A Minibinder for an HMG Box Protein from Rhizophagus

The surface covered by the binder was formed by helices and adjoining loops of an HMG box domain-containing protein from Rhizophagus, and it mixed lysines and arginines with aromatic and methionine side chains. The starting binder was a helical protein of 67 residues. All structures, and all gains, losses and ties in binding, were computed rather than measured.

Target sequence: MSEGKIPMENLAISLINILNRRNIFPPLFNNPESFVHPVDSKKKPFNSFMICRRNVYKESNRKGNHNMRVISKAAGILWNSASLEEKNVYKEIADRVHEIYLLRSCTFKFKLKIPFPKEPSPHPLSATNPKKDLNRSKIFFLLN

Starting binder: MPFFEYMDPEELVAAAQDAVDQGKANEEQLDILEQYLDELKEYGDNDEELIREMEKIIKKFKKKLAQ

Predicted structure:
Amino acid sequence: MSEGKIPMENLAISLINILNRRNIFPPLFNNPESFVHPVDSKKKPFNSFMICRRNVYKESNRKGNHNMRVISKAAGILWNSASLEEKNVYKEIADRVHEIYLLRSCTFKFKLKIPFPKEPSPHPLSATNPKKDLNRSKIFFLLN
Amino acid sequence: MPFFEYMDPEELVAAAQDAVDQGKANEEQLDILEQYLDELKEYGDNDEELIREMEKIIKKFKKKLAQ
Repeated sequence: MSEGKIPMENLAISLINILNRRNIFPPLFNNPESFVHPVDSKKKPFNSFMICRRNVYKESNRKGNHNMRVISKAAGILWNSASLEEKNVYKEIADRVHEIYLLRSCTFKFKLKIPFPKEPSPHPLSATNPKKDLNRSKIFFLLN
Repeated sequence: MPFFEYMDPEELVAAAQDAVDQGKANEEQLDILEQYLDELKEYGDNDEELIREMEKIIKKFKKKLAQ
């Protein structure tokens, strides 16, 4: 019996069952610089799914599976079933990859040195609530 | 229309051929195809048939985009 489609999905599900999902969600390979293309590359930066798929490739290879037809199917299944929060971690990484790419490709911005505002704080109480750092919440915009 | 990066290799080759045939090939799709070929060579088991199919469709994409 040679229905390649059905055996391929079964093989992908079997692979998913032996992978260590904790190495994918959240990603074990998460350094944004490792996903930035070489200087002068015209390729666009990795998106969130491509970063996830690389983590699935590496985990699959660690488990001894090198069948890219199976691995790619497994990556798609894992991504489609991942929660919004799990996907969001990858979108944060992808955003950092894109930022690094833009910084490296934009030479004019290195010329625009703005004297850093020394913040003399004529009133340290600019009604400030310094105990709250809000930078973390901006990362959650990376949802599709 | 499913995006190229979410397809497995067999779906991707078929979809890429359709895009060439319909005159809808674009550079984003080419970038995805080339990345996938690199991954086939780096992480795969040297599936020569799939690599050759991917190289063939990438050549067609480059030809169409050069017009």

Mutations were made only in the binder. Each variant was built on, and compared with, the best design so far, called the template.

The first variant had aspartate in place of Glu10, which formed a salt bridge with target Arg69, and threonine in place of Gly44, a loop residue that grazed target His66 and Met68. The pair gave a much worse predicted binder, with no reliable placement on the target. Shorter reach or a less flexible loop could have been responsible.

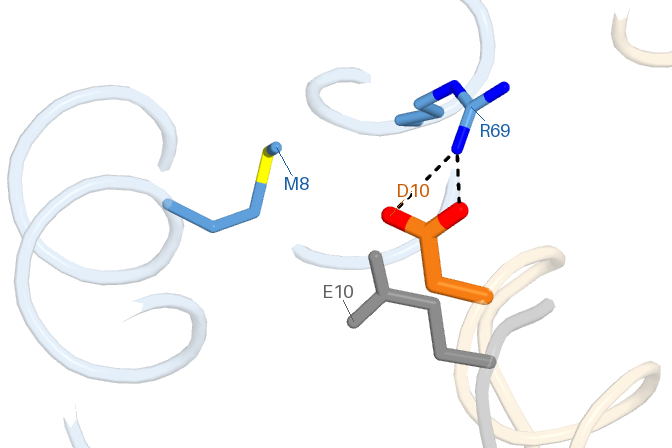
Aspartate in place of Glu10 near target Met8 and Arg69, with the old side chain gray, the new one orange and target residues blue. The close-ups each come from a single predicted structure, whose polar contacts are dashed; a bond that most other predictions lack is treated as absent in the text.

Tyrosine in place of Asp31 was combined with tryptophan in place of Glu39. Asp31 hydrogen-bonded to the backbone of target Lys44, while Glu39 paired with target Arg53 and hydrogen-bonded to target Tyr57. Modeling suggested that the binder lost much of its affinity, and its position became uncertain. Exchanging acids for bulky rings probably suited this basic surface poorly.

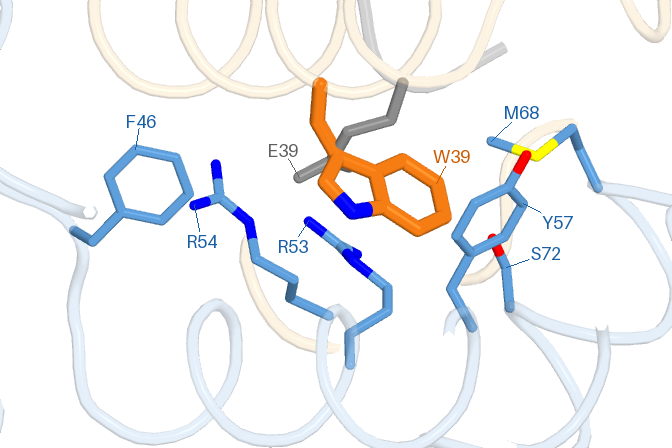
Tryptophan in place of Glu39, with target Arg53, Arg54 and Tyr57.

The next variant carried valine in place of Asp38, the salt-bridge partner of target Lys43, and phenylalanine in place of Leu40, which lay against target Met68. With both in place, predicted binding was far weaker than for the template. No dependable complex emerged, so a lost charge could not be distinguished from crowding.

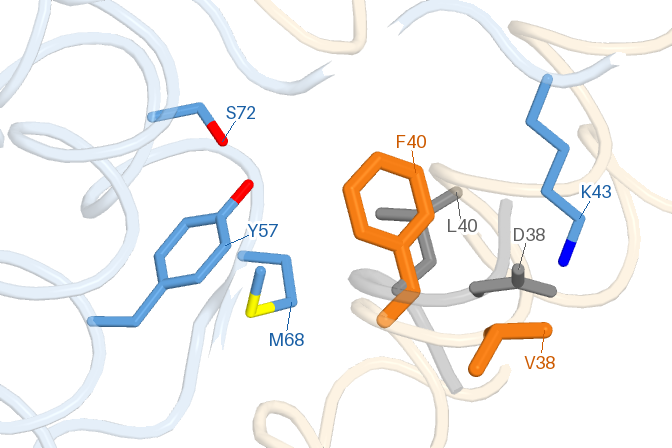
Valine in place of Asp38 and phenylalanine in place of Leu40, with target Lys43, Tyr57 and Met68.

Tyrosine was tried in place of Leu50, which rested on target Arg69 from the binder's third helix. Predicted affinity went down. The binder shifted, bringing Tyr50 against target Lys44, and lost contacts elsewhere, including the bridge from its Glu10 to target Arg69. The larger ring apparently fitted poorly in the original arrangement.

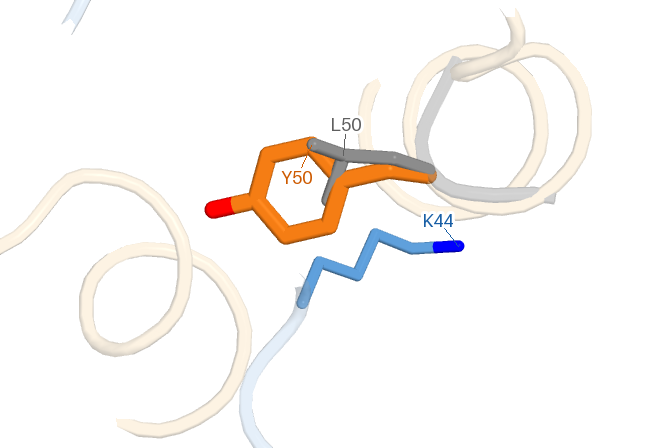
Tyrosine in place of Leu50 beside target Lys44, with the old binder laid onto the new pose.

Tyrosine was also put in place of Glu28, which lay along target Lys44 and paired with its charge. The result was a worse binder in the model. Tyr28 only brushed target Lys44 and Asn47, and a new contact between binder Ile32 and target Met50 seemingly could not make up for the salt bridge.

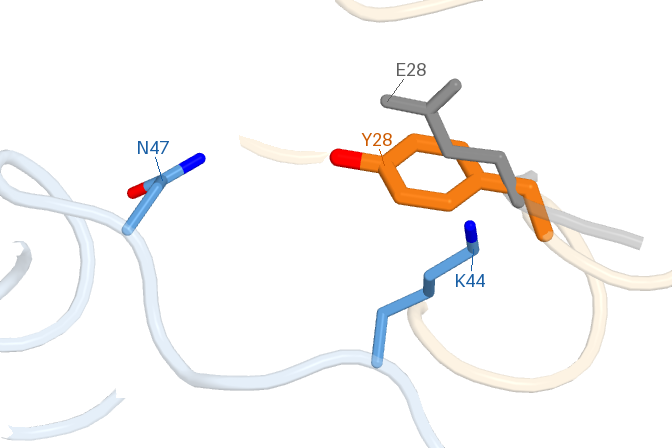
Tyrosine in place of Glu28, with target Lys44 and Asn47.

In the binder's N-terminal loop, leucine in place of Tyr6 accompanied glutamine in place of Asp8. Tyr6 sat against target Phe49 and Trp79, and Asp8 bridged to target Lys73. Modeling suggested a large loss of affinity and left the binding position unresolved. Losing either the aromatic contact or the charge might have been the cause.

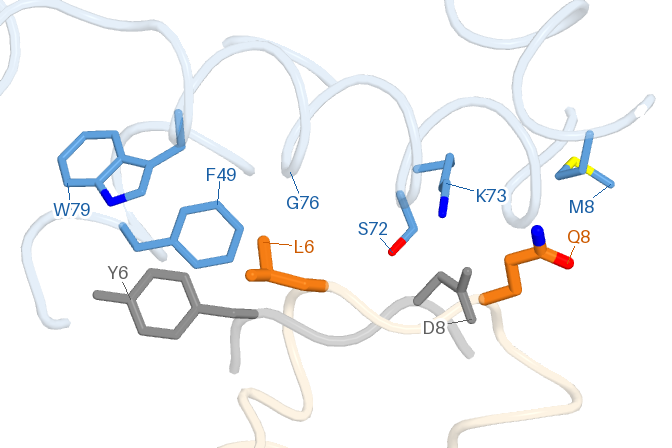
Leucine in place of Tyr6 and glutamine in place of Asp8, with target Phe49, Lys73 and Trp79.

Phenylalanine was introduced alone in place of Glu10, the partner of target Arg69. With this mutation, computed binding was far weaker than for the template, and the binder could not be placed with confidence. Together with the earlier aspartate variant, this suggested that both the charge and the length of glutamate might matter.

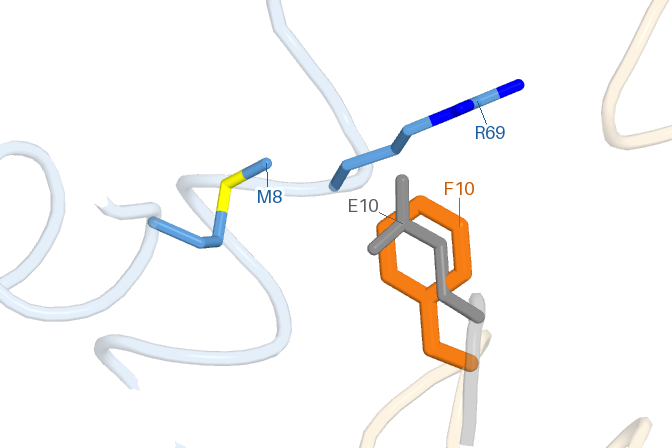
Phenylalanine in place of Glu10, with target Met8 and Arg69.

Aspartate in place of Glu5 came with serine in place of Ile32. Glu5 hydrogen-bonded to target Asn47, touched target Phe49 and made a backbone hydrogen bond to target Arg53; Ile32 had no steady partner. Predicted affinity went up, and this variant became the template. Asp5 kept the hydrogen bonds, traded target Phe49 for Met50 and gained a salt bridge to target Lys44, which Ser32 lightly touched. The shorter acid may have positioned its charge better, although the two mutations' contributions were not separated.

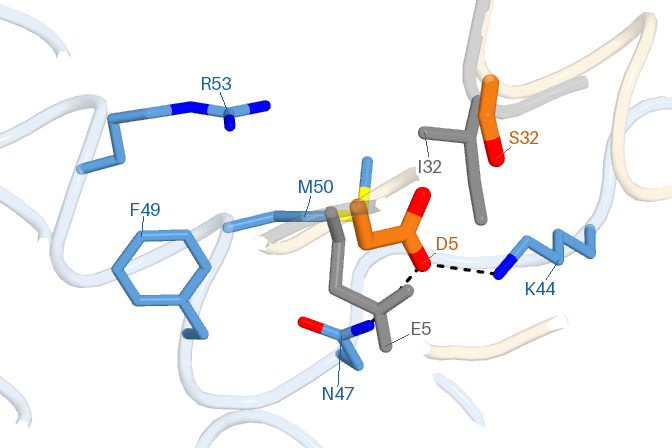
Aspartate in place of Glu5 and serine in place of Ile32, with target Lys44, Asn47, Phe49, Met50 and Arg53.

Alanine in place of Ser32, with its light touch on target Lys44, gave a worse predicted binder. Ala32 made no lasting contact. Like the original isoleucine, it lacked a hydroxyl, which suggested that a small polar group was useful beside the lysine.

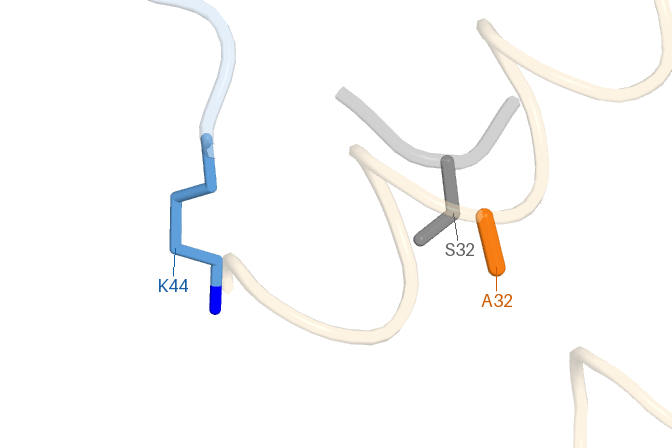
Alanine in place of Ser32, with target Lys44.

Glutamine was placed at the position of Asp5, which engaged target Lys44, Asn47, Met50 and Arg53. Modeling suggested that the binder lost a great deal of affinity. Gln5 retained only the contact with target Met50, and binder Asp31 lost its hold on target Lys43 and Lys44. Since the original glutamate was as long as glutamine, the missing charge was the likelier explanation.

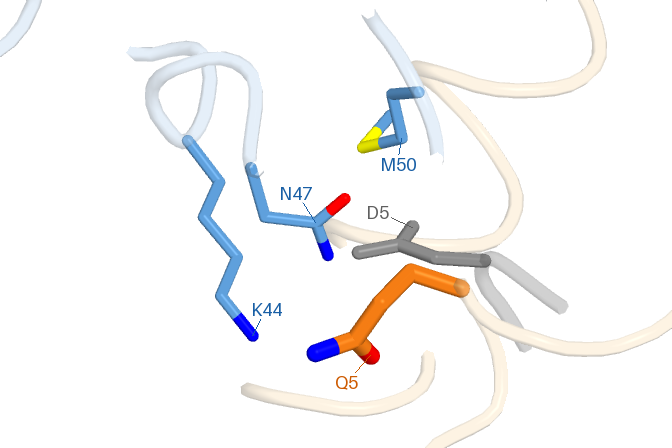
Glutamine in place of Asp5, with target Lys44, Asn47 and Met50.

In the binder's first helix, Pro9 leaned on target Ser72. With alanine in place of Pro9, predicted binding was stronger than for the template, and the mutation was kept. Ala9 touched target Arg69 and made a backbone hydrogen bond to target Ser72, while other hydrogen bonds rearranged. Proline lacks a backbone NH, so replacing it may have allowed the new bond.

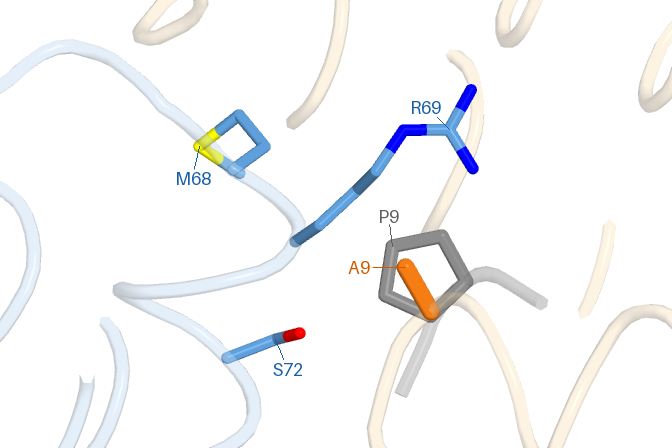
Alanine in place of Pro9, with target Met68, Arg69 and Ser72.

Phenylalanine was then tried in place of Tyr43. The tyrosine lay among target Arg54, Tyr57, Lys58 and Met68, hydrogen-bonded to Arg54, and reached target Asn61 and His66 through its backbone. Predicted affinity rose, making this the new template. Phe43 kept the surrounding nonpolar contacts and also settled against target Asn61, while binder Glu42 gained a salt bridge to target Arg54. The site appeared to need the ring more than the hydroxyl.

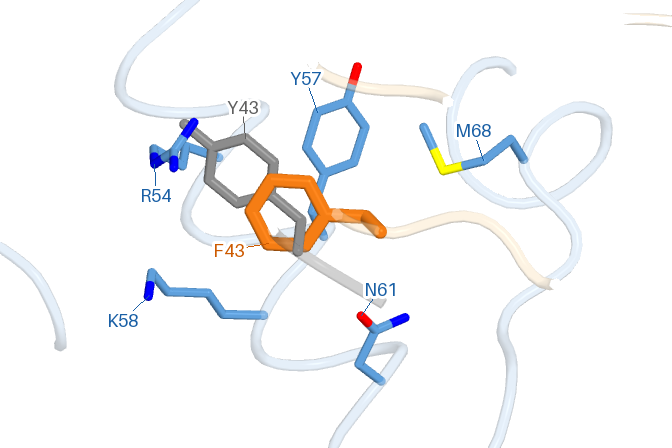
Phenylalanine in place of Tyr43, with target Arg54, Tyr57, Lys58, Asn61 and Met68.

Leucine in place of Gln35, which touched target Met50, was paired with tryptophan in place of Leu50, next to target Arg69. This made a worse binder by prediction. Both new residues kept the same partners, though binder Tyr36 lost contact with target Arg53. The contacts did not clearly explain the decline.

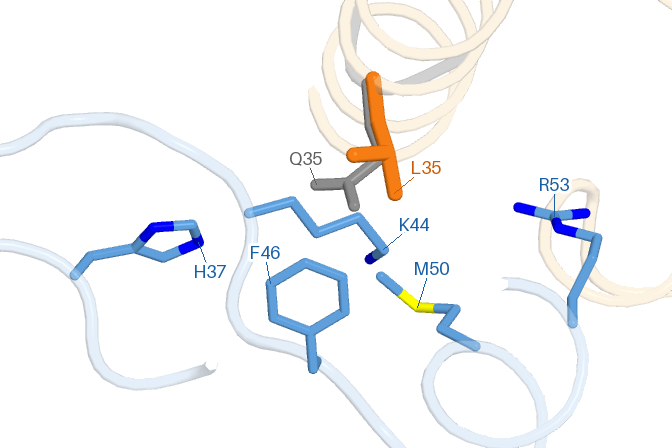
Leucine in place of Gln35, with target Lys44, Phe46 and Met50.

Another variant had leucine in place of Phe43, whose ring was surrounded by target Arg54, Tyr57, Lys58, Asn61 and Met68, and tyrosine in place of Leu50, beside target Arg69. Modeling suggested a steep loss of affinity. Leu43 reached only target Arg54 and Tyr57, while Tyr50 met target Met68 and Arg69. Leucine probably underfilled the site, but tyrosine at position 50 had already been unfavorable alone.

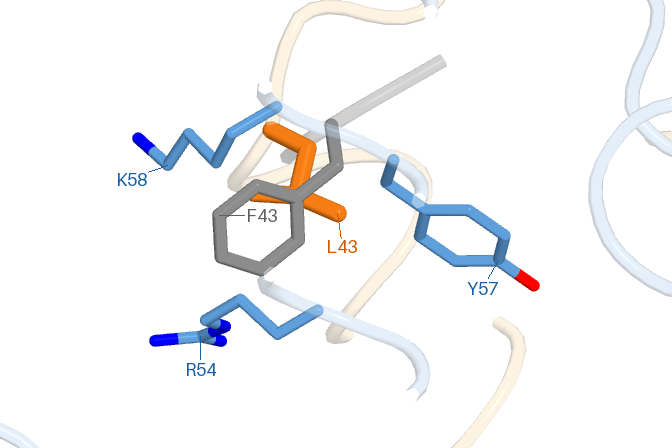
Leucine in place of Phe43 near target Arg54, Tyr57 and Lys58, with the old binder laid onto the new pose.

Tyrosine in place of Gln35 was combined with methionine in place of Tyr36; the old residues touched target Met50 and Arg53, respectively. With these in place, computed binding was stronger than for the template, and both were carried forward. Tyr35 spread across target His37, Lys43, Lys44, Phe46 and Met50, hydrogen-bonding to His37 and the Lys44 backbone. Met36 made only glancing contacts. A large ring with a polar tip plausibly suited this mixed patch, though neither mutation was tested alone.

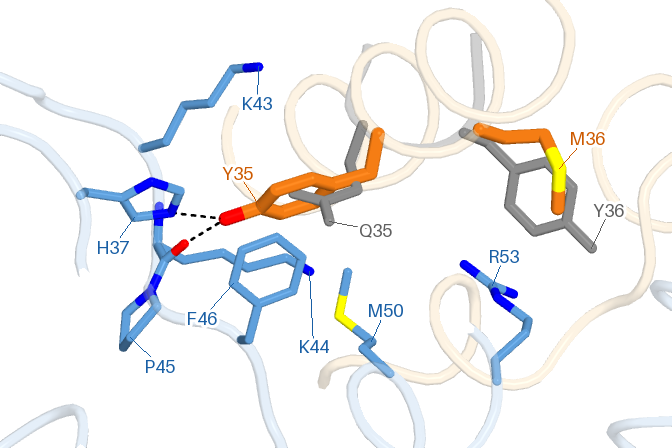
Tyrosine in place of Gln35 and methionine in place of Tyr36, with target His37, Lys44, Phe46, Met50 and Arg53.

Aspartate was put in place of Glu42, which paired with target Arg54. Predicted affinity stayed about the same, and the template was retained. Asp42 had no steady contact with the target, implying that this salt bridge contributed little.

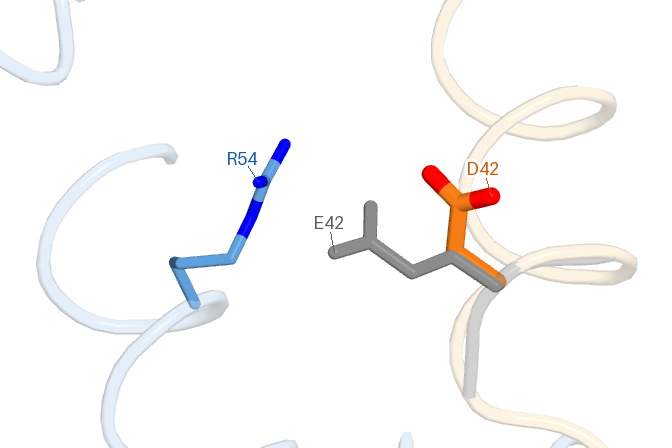
Aspartate in place of Glu42, with target Arg54.

Phenylalanine in place of Met1, which had no regular target contact, accompanied leucine in place of Asp31, which lay against target Lys43 and Lys44 and bonded to the latter's backbone. The pair brought little change in predicted binding and was not adopted. Phe1 found no partner, and Leu31 touched only target Lys44. The hydrogen bond from binder Asp31 thus seemed dispensable in this template.

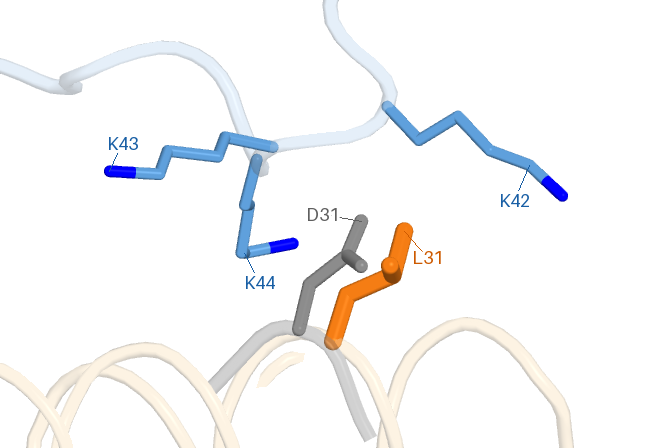
Leucine in place of Asp31, with target Lys42, Lys43 and Lys44.

Glutamine in place of Glu28 was joined by arginine in place of Glu39. The glutamates formed salt bridges with target Lys44 and Arg53, respectively, and Glu39 also bonded to target Tyr57. Modeling suggested that the binder lost much of its affinity, with no trustworthy complex to inspect. Removing one negative charge and reversing another probably opposed binding to so basic a surface.

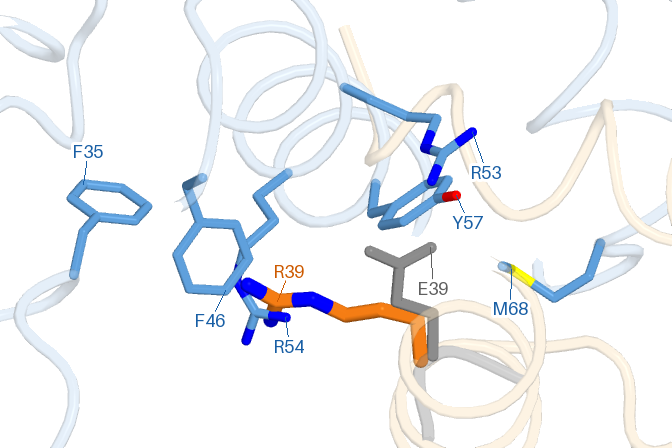
Arginine in place of Glu39 near target Arg53, Arg54 and Tyr57, with the variant laid onto the earlier design's pose.

The best design overall was the template carrying Asp5, Ala9, Ser32, Tyr35, Met36 and Phe43. It was predicted to bind far better than the starting design, with a confidently modeled interface.

Final binder: MPFFDYMDAEELVAAAQDAVDQGKANEEQLDSLEYMLDELKEFGDNDEELIREMEKIIKKFKKKLAQ

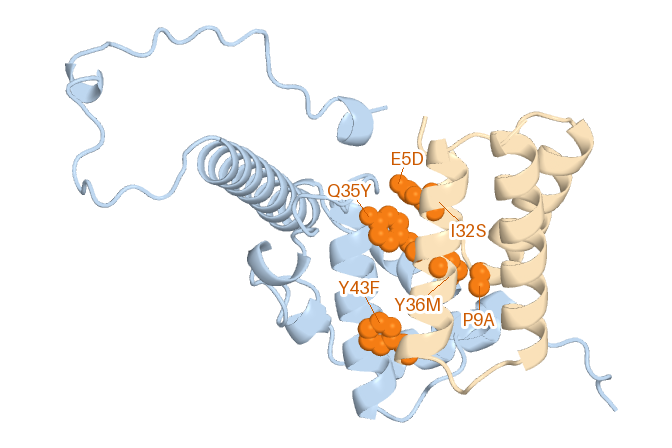
The final complex, with the target pale blue, the binder pale orange and side chains that differ from the start as orange spheres.

The predictions favored a binder that met this target's basic residues with acids: Asp5 and Glu28 for target Lys44, and Glu10 for target Arg69. Binder Asp8, Asp38 and Glu39, facing target Lys73, Lys43 and Arg53, also appeared worth keeping, as did Tyr6 and Leu40, although these were changed only in paired mutations. Aromatic rings were favored at binder position 43, as phenylalanine beside target Tyr57 and Met68, and at position 35, as tyrosine between target His37, Phe46 and Met50. Small residues suited binder positions 9 and 32: alanine with its free backbone NH near target Ser72, and serine with its hydroxyl near target Lys44. Binder positions 1, 31 and 42 tolerated some change. The predictions argued against neutralizing or reversing the main acids, and against putting large rings in place of binder Glu10, Glu28 or Leu50.